Engineer: The site is crowded with aspartates and glutamates, with small nonpolar patches and loop backbone alongside. How does a binder make burying those well-hydrated carboxylates worthwhile? The target is a lipocalin-like domain-containing protein from Cyclobacteriaceae, and the binder is a nanobody.

Target sequence: MNRLPLFILILGLFSCNLDGNETSPSTNISVAELTEDLVQNSGLRVVQFIEDGVDETSDYTGFIFNFSTDGRVTATRNDQVVSGTYRVFRDDGETELAMIFPANSVLNEFTDDWYFRGKTNNRITFEDDDPDDDLDRIVFEY

Starting nanobody: DVQLQASGGGSVQAGGSLRLSCVASQNILIFIRLGWYRQVPGSQRERVALILLDTIKYAGSVEGRFTISRDNAKNSIYLQMNNLKPEDSAVYYCRARSRKSYWGQGTQVTVSS

Computed backbone of the complex, before any changes:
Amino acid sequence: MNRLPLFILILGLFSCNLDGNETSPSTNISVAELTEDLVQNSGLRVVQFIEDGVDETSDYTGFIFNFSTDGRVTATRNDQVVSGTYRVFRDDGETELAMIFPANSVLNEFTDDWYFRGKTNNRITFEDDDPDDDLDRIVFEY
Amino acid sequence: DVQLQASGGGSVQAGGSLRLSCVASQNILIFIRLGWYRQVPGSQRERVALILLDTIKYAGSVEGRFTISRDNAKNSIYLQMNNLKPEDSAVYYCRARSRKSYWGQGTQVTVSS
Repeated sequence: MNRLPLFILILGLFSCNLDGNETSPSTNISVAELTEDLVQNSGLRVVQFIEDGVDETSDYTGFIFNFSTDGRVTATRNDQVVSGTYRVFRDDGETELAMIFPANSVLNEFTDDWYFRGKTNNRITFEDDDPDDDLDRIVFEY
Repeated sequence: DVQLQASGGGSVQAGGSLRLSCVASQNILIFIRLGWYRQVPGSQRERVALILLDTIKYAGSVEGRFTISRDNAKNSIYLQMNNLKPEDSAVYYCRARSRKSYWGQGTQVTVSS
């Protein structure tokens, strides 16, 4: 524990973390596995986006993200398409998703190195590991 | 780094108006998001109004009463607050974001019944 509405998640165990253990967070994933999750489950939606502790999820409702094996990512909403690039890599024991979108696009805040924080059957959670800022989080759902 | 200075807060009775100003130390044309946020002690910061590129958004609780605007020549953003209610009392912060987010120091708004 500990970890109550917590938590935990993730680290650490759980709870809720029963194992059901799709609820137990794991922060250790290989580059190959994370890349496969992004590419094979294309059609990802943003179900949570927090920036500086402020919930901005509603700004991204309706975007569908598609990750390609050639390092491209696109986000499409209504007739809008925003194209960027991504890379998955390890650094200091963390697996990271770096995304770059055009600076003057609605997806400007997605341009960052995003640290993997866990996944379930249909969700992947990333956080921006800036120790001086409030929470920054993306949750994709597929 | 970018410095933001928010001002214009104060005390007002319910039904009154205030205009907040936030002056940036750099050209505000470089920012994708310009916004106003508020926080009551012990609560999370809440977005009040946002200019996101060419789109303006408001929290439902302030829509129709508050208006965000910008003056690019003065590197400033503003929040006109009309028909103020006691639940609008908070510290108000301006924010500008491009690749990084920059926050003003806050200005207190107090609305008495």

Analyst: It has to replace the water they lose with partners of suitable charge and shape. Every structure and outcome here is a computational prediction, not an assay result. Numbering runs sequentially along each chain, without an antibody scheme. Each step mutates the incumbent, the best nanobody so far, and is judged against it.

Engineer: Would I32N in CDR1 with L52I in CDR2 hurt binding?

Analyst: Yes, it's predicted to hurt badly. The binder's Ile32 rests against target Ala103, Asn104 and Asn108, whereas asparagine hydrogen-bonds to the backbone of target Ala103 and Ser105. Isoleucine at 52 keeps leucine's contact with target Val106 but loses Asp59. The new bonds apparently don't repay the lost packing, though either mutation could be responsible.

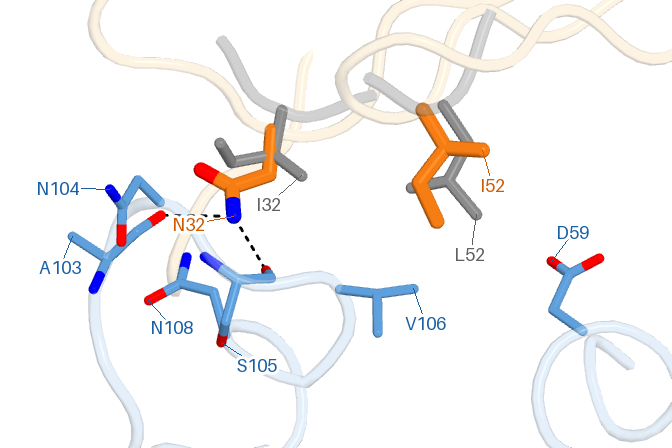
I32N and L52I near target Asp59, Ala103 and Val106, with old side chains gray, new ones orange and target residues blue. Each close-up shows one of several predicted models, with close polar atoms joined by dashes; a bond that most other predictions lack is treated as absent in the text.

Engineer: Is L29D, in CDR1, bad news for binding?

Analyst: It's predicted to be neither good nor bad. Neither leucine nor aspartate makes a lasting contact with the target, which probably explains why an added negative charge is tolerated. The starting design remains the incumbent.

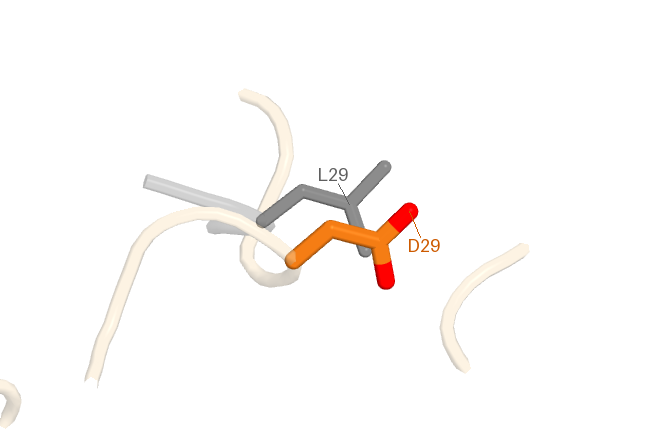
L29D, with no target residue close enough to be drawn.

Engineer: Report the expected outcome of R33N, L50N, R95N and R99E together.

Analyst: Binding is likely to be severely impaired, and the variant has no reliable placement on the target. The binder's Arg33 in CDR1 forms salt bridges with target Glu56, Asp59 and Glu109, while its Arg95 in CDR3 pairs with Glu51, Glu56 and Glu109. Asparagine has neither their charge nor their reach. R99E adds an acid and L50N alters a marginal contact, so the blame can't be divided.

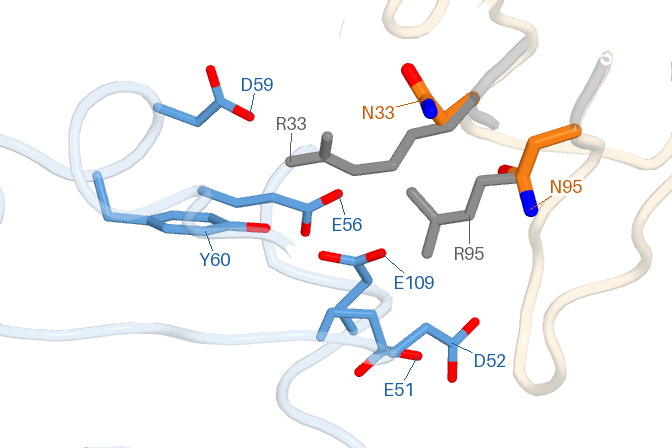
R33N and R95N laid onto the earlier design's pose, near target Glu51, Glu56, Asp59 and Glu109.

Engineer: What happens when the binder carries I32G and L52A?

Analyst: Binding probably deteriorates sharply, with no convincing binding mode left. Glycine and alanine remove most of the carbon that covers target Ala103, Asn104, Asn108, Asp59 and Val106. The arginines all remain, which suggests that charge alone can't hold this complex.

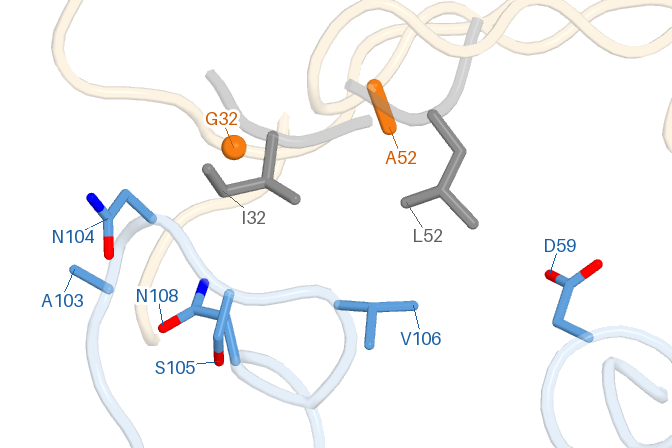
I32G and L52A near target Asp59, Ala103, Val106 and Asn108.

Engineer: Would L29D, L50Y, L53Y and S101T together hurt?

Analyst: No, they should help, and this becomes the incumbent. In the binder's CDR2, Leu50 only grazes target Asp59, while tyrosine lies against it and donates a hydrogen bond. Binder Tyr53 shifts contact from target Ser105 and Val106 to Asn104, and Thr101 in CDR3 bonds to target Glu51 instead of Asp52. Asp29 stays clear. The binder's framework Arg47 gains contacts with target Val54, Glu56 and Ser58, although its Arg95 and Arg97 lose salt bridges to target Glu109. Tyr50 is a plausible contributor, but nothing isolates it.

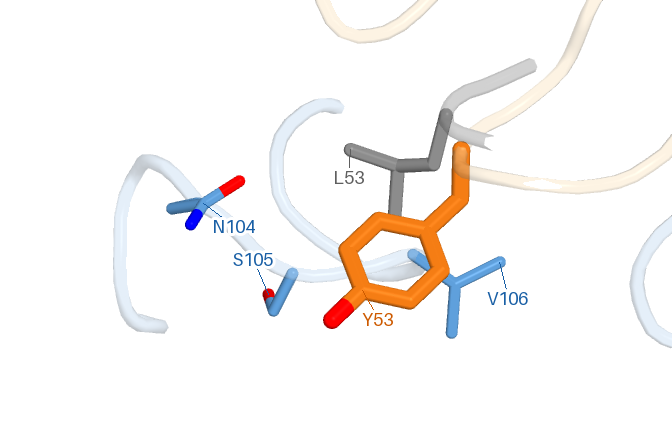
L53Y near target Asn104, Ser105 and Val106.

Engineer: Is R33F with R97S bad news?

Analyst: Yes, very bad news for predicted binding, and the variant finds no dependable position. Phenylalanine can't reproduce binder Arg33's salt bridges or its hydrogen bond to target Tyr60. Serine is uncharged and probably too short to replace binder Arg97, which pairs with target Glu51 and leans on Glu109.

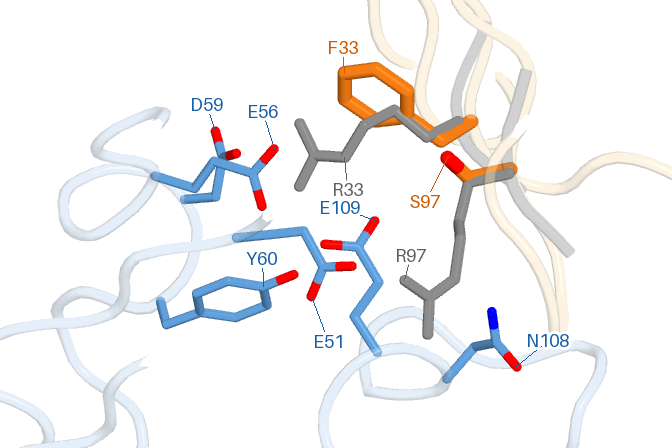
R33F and R97S laid onto the earlier design's pose, near target Glu51, Glu56, Tyr60 and Glu109.

Engineer: Report the expected outcome of I32N alone.

Analyst: Binding is likely impaired relative to the incumbent. Asparagine trades packing on target Asn104 and Asn108 for a hydrogen bond to the backbone of Ala103. The binder's Arg33 and Leu52 also lose packing on target Glu109 and Val106, respectively. I infer that a nonpolar side chain seats this region better than an amide, which must shed water to bind.

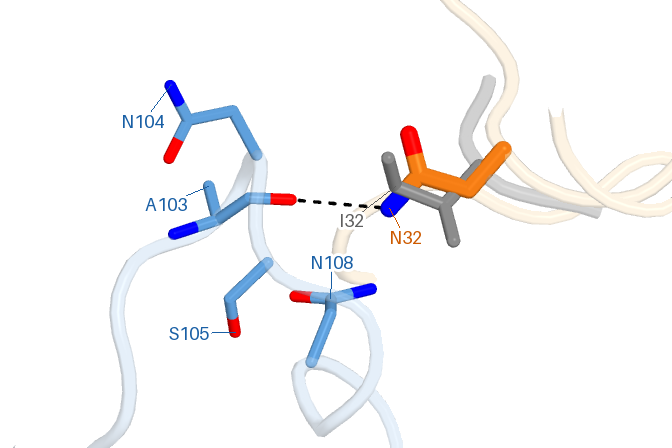
I32N near target Ala103, Asn104, Ser105 and Asn108.

Engineer: What happens with I32T, R33I, L52Y and R99M?

Analyst: Binding probably gets much worse, and no trustworthy complex emerges. Isoleucine removes the charge at binder position 33, and methionine can't copy binder Arg99's hydrogen bonds to target Asn108, Thr111 and the Phe101 backbone. Threonine and tyrosine also bring hydroxyls into packing positions. Any of these could contribute.

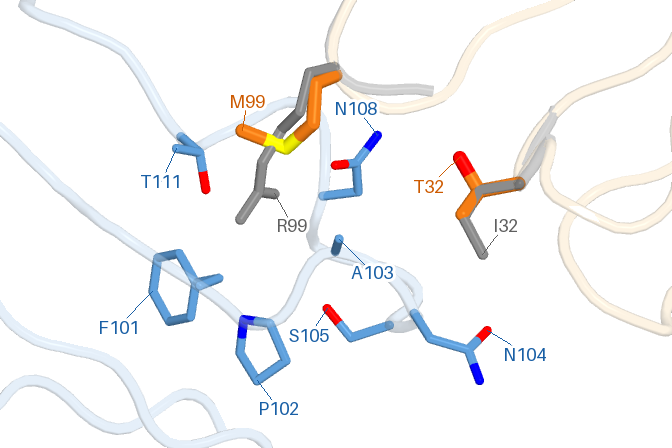
R99M and I32T laid onto the earlier design's pose, near target Phe101, Ala103, Asn108 and Thr111.

Engineer: Would I32V hurt?

Analyst: No, it's predicted to help, and it joins the incumbent. Valine is one carbon smaller and only brushes target Ala103, Asn104, Ser105 and Asn108, while the binder's Tyr53 gains packing on target Val106. Valine's own contacts don't explain the gain. Perhaps a smaller side chain that is still branched and nonpolar lets its neighbours settle.

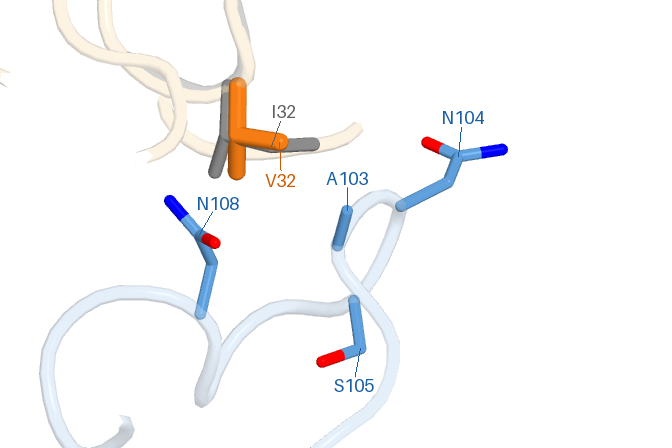
I32V near target Ala103, Asn104, Ser105 and Asn108.

Engineer: Is Y53R with K57R, both in CDR2, bad news?

Analyst: Neither good nor bad, by the prediction, so the incumbent stays. Binder Arg53 keeps the packing on target Asn104, Ser105 and Val106 and adds a hydrogen bond to the Asn104 backbone. Binder Arg57 preserves lysine's salt bridge to target Asp59 but sits near the like charge of target Arg77. The binder's Arg99 also loses hydrogen bonds, so gains and losses may cancel.

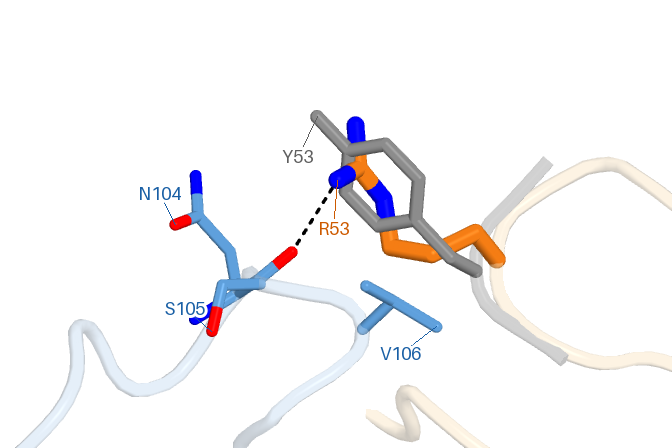
Y53R near target Asn104, Ser105 and Val106.

Engineer: Report the expected outcome of R33G, Y50L, K57A and R99G.

Analyst: Binding is likely to be greatly impaired, without a credible docked arrangement. The binder's Arg33, Tyr50 and Lys57 all engage target Asp59, and none of their replacements has a polar side chain to offer it. Glycine at 99 also empties the contact with target Ala103 and Thr111, and both glycines may loosen their loops.

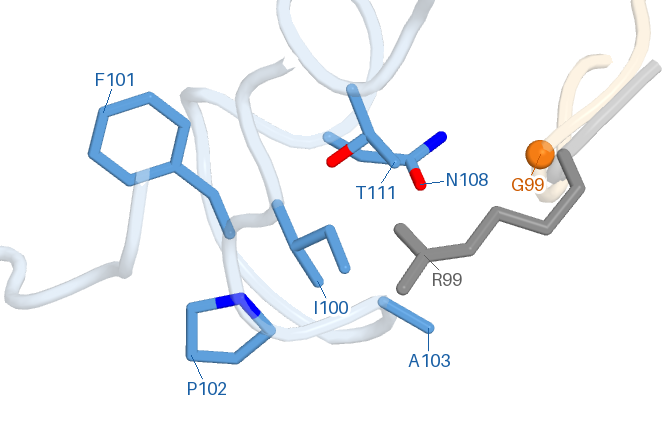
R99G laid onto the earlier design's pose, near target Phe101, Ala103, Asn108 and Thr111.

Engineer: What happens with V32I, Y50L, Y53L and K57S?

Analyst: Binding probably falls steeply. Binder Ile32 and Leu53 still pack against the target, but Leu50 scarcely reaches target Asp59, and Ser57 gives up the salt bridge to it. The binder's Arg47 also loses its hold on target Val54 and the Asp55 backbone. Stripping partners from Asp59 is a plausible cause, though the favorable valine goes too.

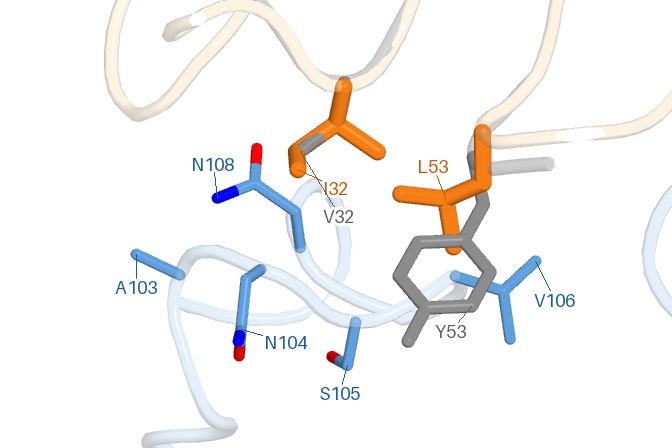
V32I and Y53L near target Ala103, Asn104, Ser105, Val106 and Asn108.

Engineer: Would Y53L with T101S hurt?

Analyst: No, it should help, and both reversions enter the incumbent. Binder Leu53 covers target Ser105 and Val106 while releasing Asn104. Binder Ser101 moves its hydrogen bond from target Glu51 back to Asp52, and the binder's framework Trp103 gains packing on that aspartate. The two mutations can't be separated, but the result suggests that the earlier gain didn't depend on Tyr53 or Thr101.

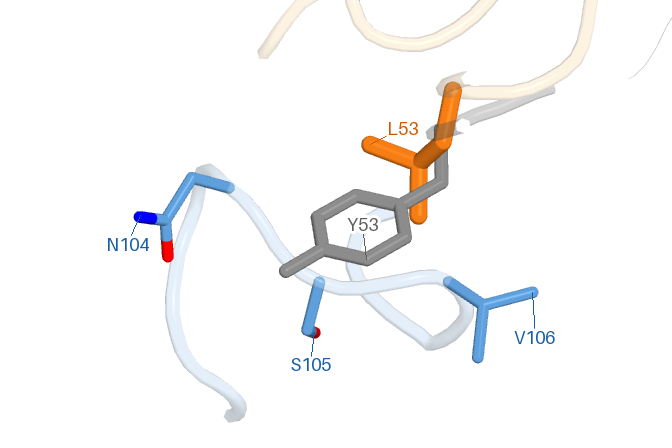
Y53L near target Asn104, Ser105 and Val106.

Engineer: Is Y50K with R95H bad news?

Analyst: Yes, predicted binding drops a long way. Binder Lys50 does form salt bridges with target Glu56 and Asp59. However, binder Arg95 pairs with target Asp52, Glu56 and Glu109 in the incumbent, and the shorter, mostly neutral histidine only skims Glu51 and Asp52. The binder's Arg47 loses contacts as well. Where a charge sits seems to matter, though losing tyrosine may also cost.

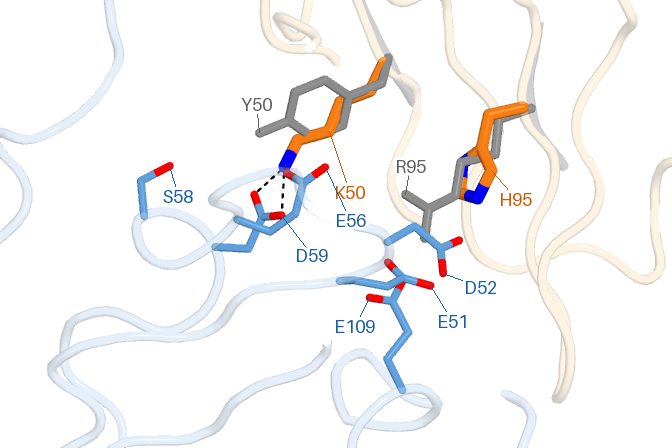
R95H and Y50K near target Glu51, Asp52, Glu56, Asp59 and Glu109.

Engineer: Report the expected outcome of V32M with R33Y.

Analyst: Binding is likely far weaker, and the variant's placement is uncertain. Tyrosine can donate a hydrogen bond but can't balance the carboxylates around binder Arg33. Methionine may also crowd the spot where valine meets target Asn108.

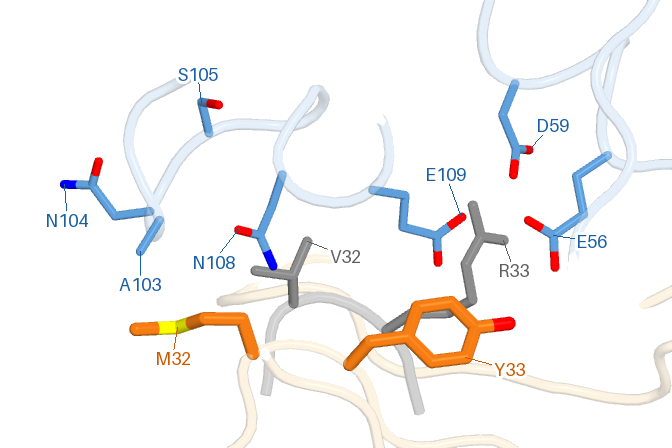
R33Y and V32M near target Glu56, Asp59, Asn108 and Glu109.

Engineer: What happens with R99L, in CDR3?

Analyst: Binding probably stays level, and the incumbent keeps arginine. Leucine gives up the hydrogen bonds to target Phe101, Asn108 and Thr111 and makes only light contact with Ala103. The binder's Arg97 picks up a bond to target Asn108, which may compensate. Binder Arg99 has no salt bridge to lose, and its many contacts seem to overstate its importance.

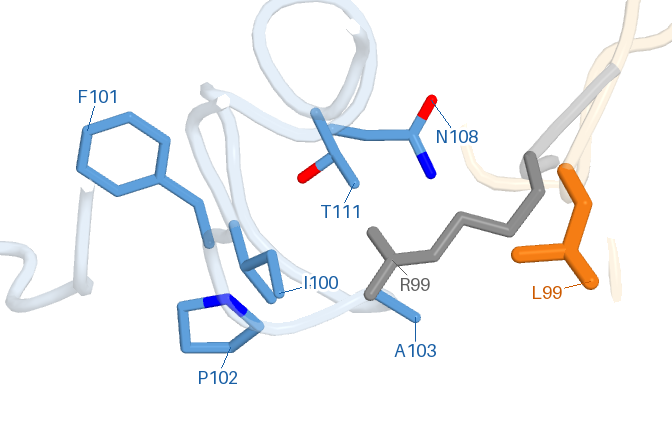
R99L near target Phe101, Ala103, Asn108 and Thr111.

Engineer: Would R33D with L53K hurt?

Analyst: Yes, it's predicted to hurt severely, leaving no well-defined complex. Aspartate at binder position 33 would face target Glu56, Asp59 and Glu109, turning attraction into repulsion. That seems the likelier cause, since arginine at binder position 53 is tolerated in an earlier step, albeit alongside another mutation.

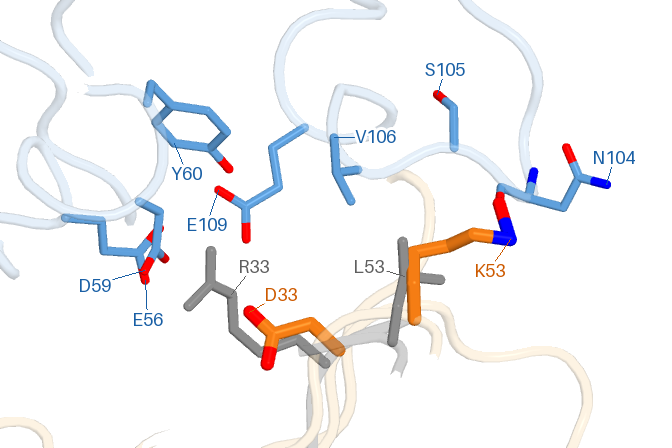
R33D and L53K near target Glu56, Asp59, Val106 and Glu109.

Engineer: Which design is best overall?

Analyst: The incumbent carrying L29D, I32V and L50Y. It is predicted to bind far better than the start, with a confidently modelled interface, although L29D appears to be a passenger.

Final nanobody: DVQLQASGGGSVQAGGSLRLSCVASQNIDIFVRLGWYRQVPGSQRERVAYILLDTIKYAGSVEGRFTISRDNAKNSIYLQMNNLKPEDSAVYYCRARSRKSYWGQGTQVTVSS

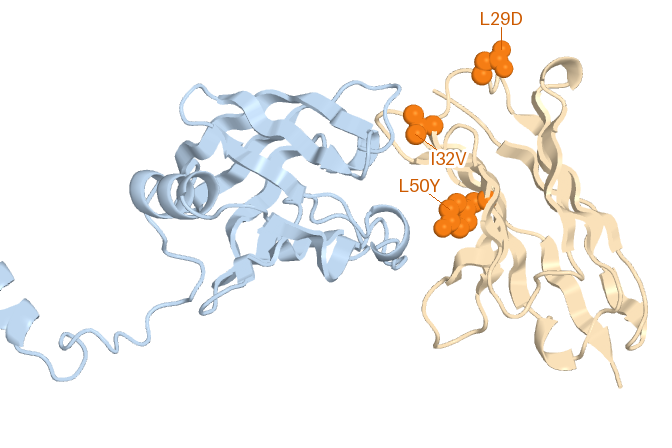
The whole final complex, with the target pale blue, the binder pale orange and side chains that differ from the start as orange spheres.

Engineer: What does this target want from a binder?

Analyst: The predictions favor long, positive side chains that reach its acids: binder Arg33 and Arg95 around target Glu56 and Glu109, and binder Arg97 at target Glu51. Target Asp59 is best surrounded, here by the binder's Arg33, Arg47, Tyr50 and Lys57. Support for these positions comes from contacts and combined mutations, so their individual shares are uncertain.

Beside the charges, the predictions favor modest nonpolar side chains, with valine at binder position 32 and leucines at 52 and 53 over target Val106. The binder's Ser101 and Trp103 hold target Asp52, while its positions 29 and 99 tolerate the single mutations tried. They disfavor asparagine at binder position 32, hollowing out the nonpolar contacts, and combinations that neutralize or reverse the arginines facing the acids.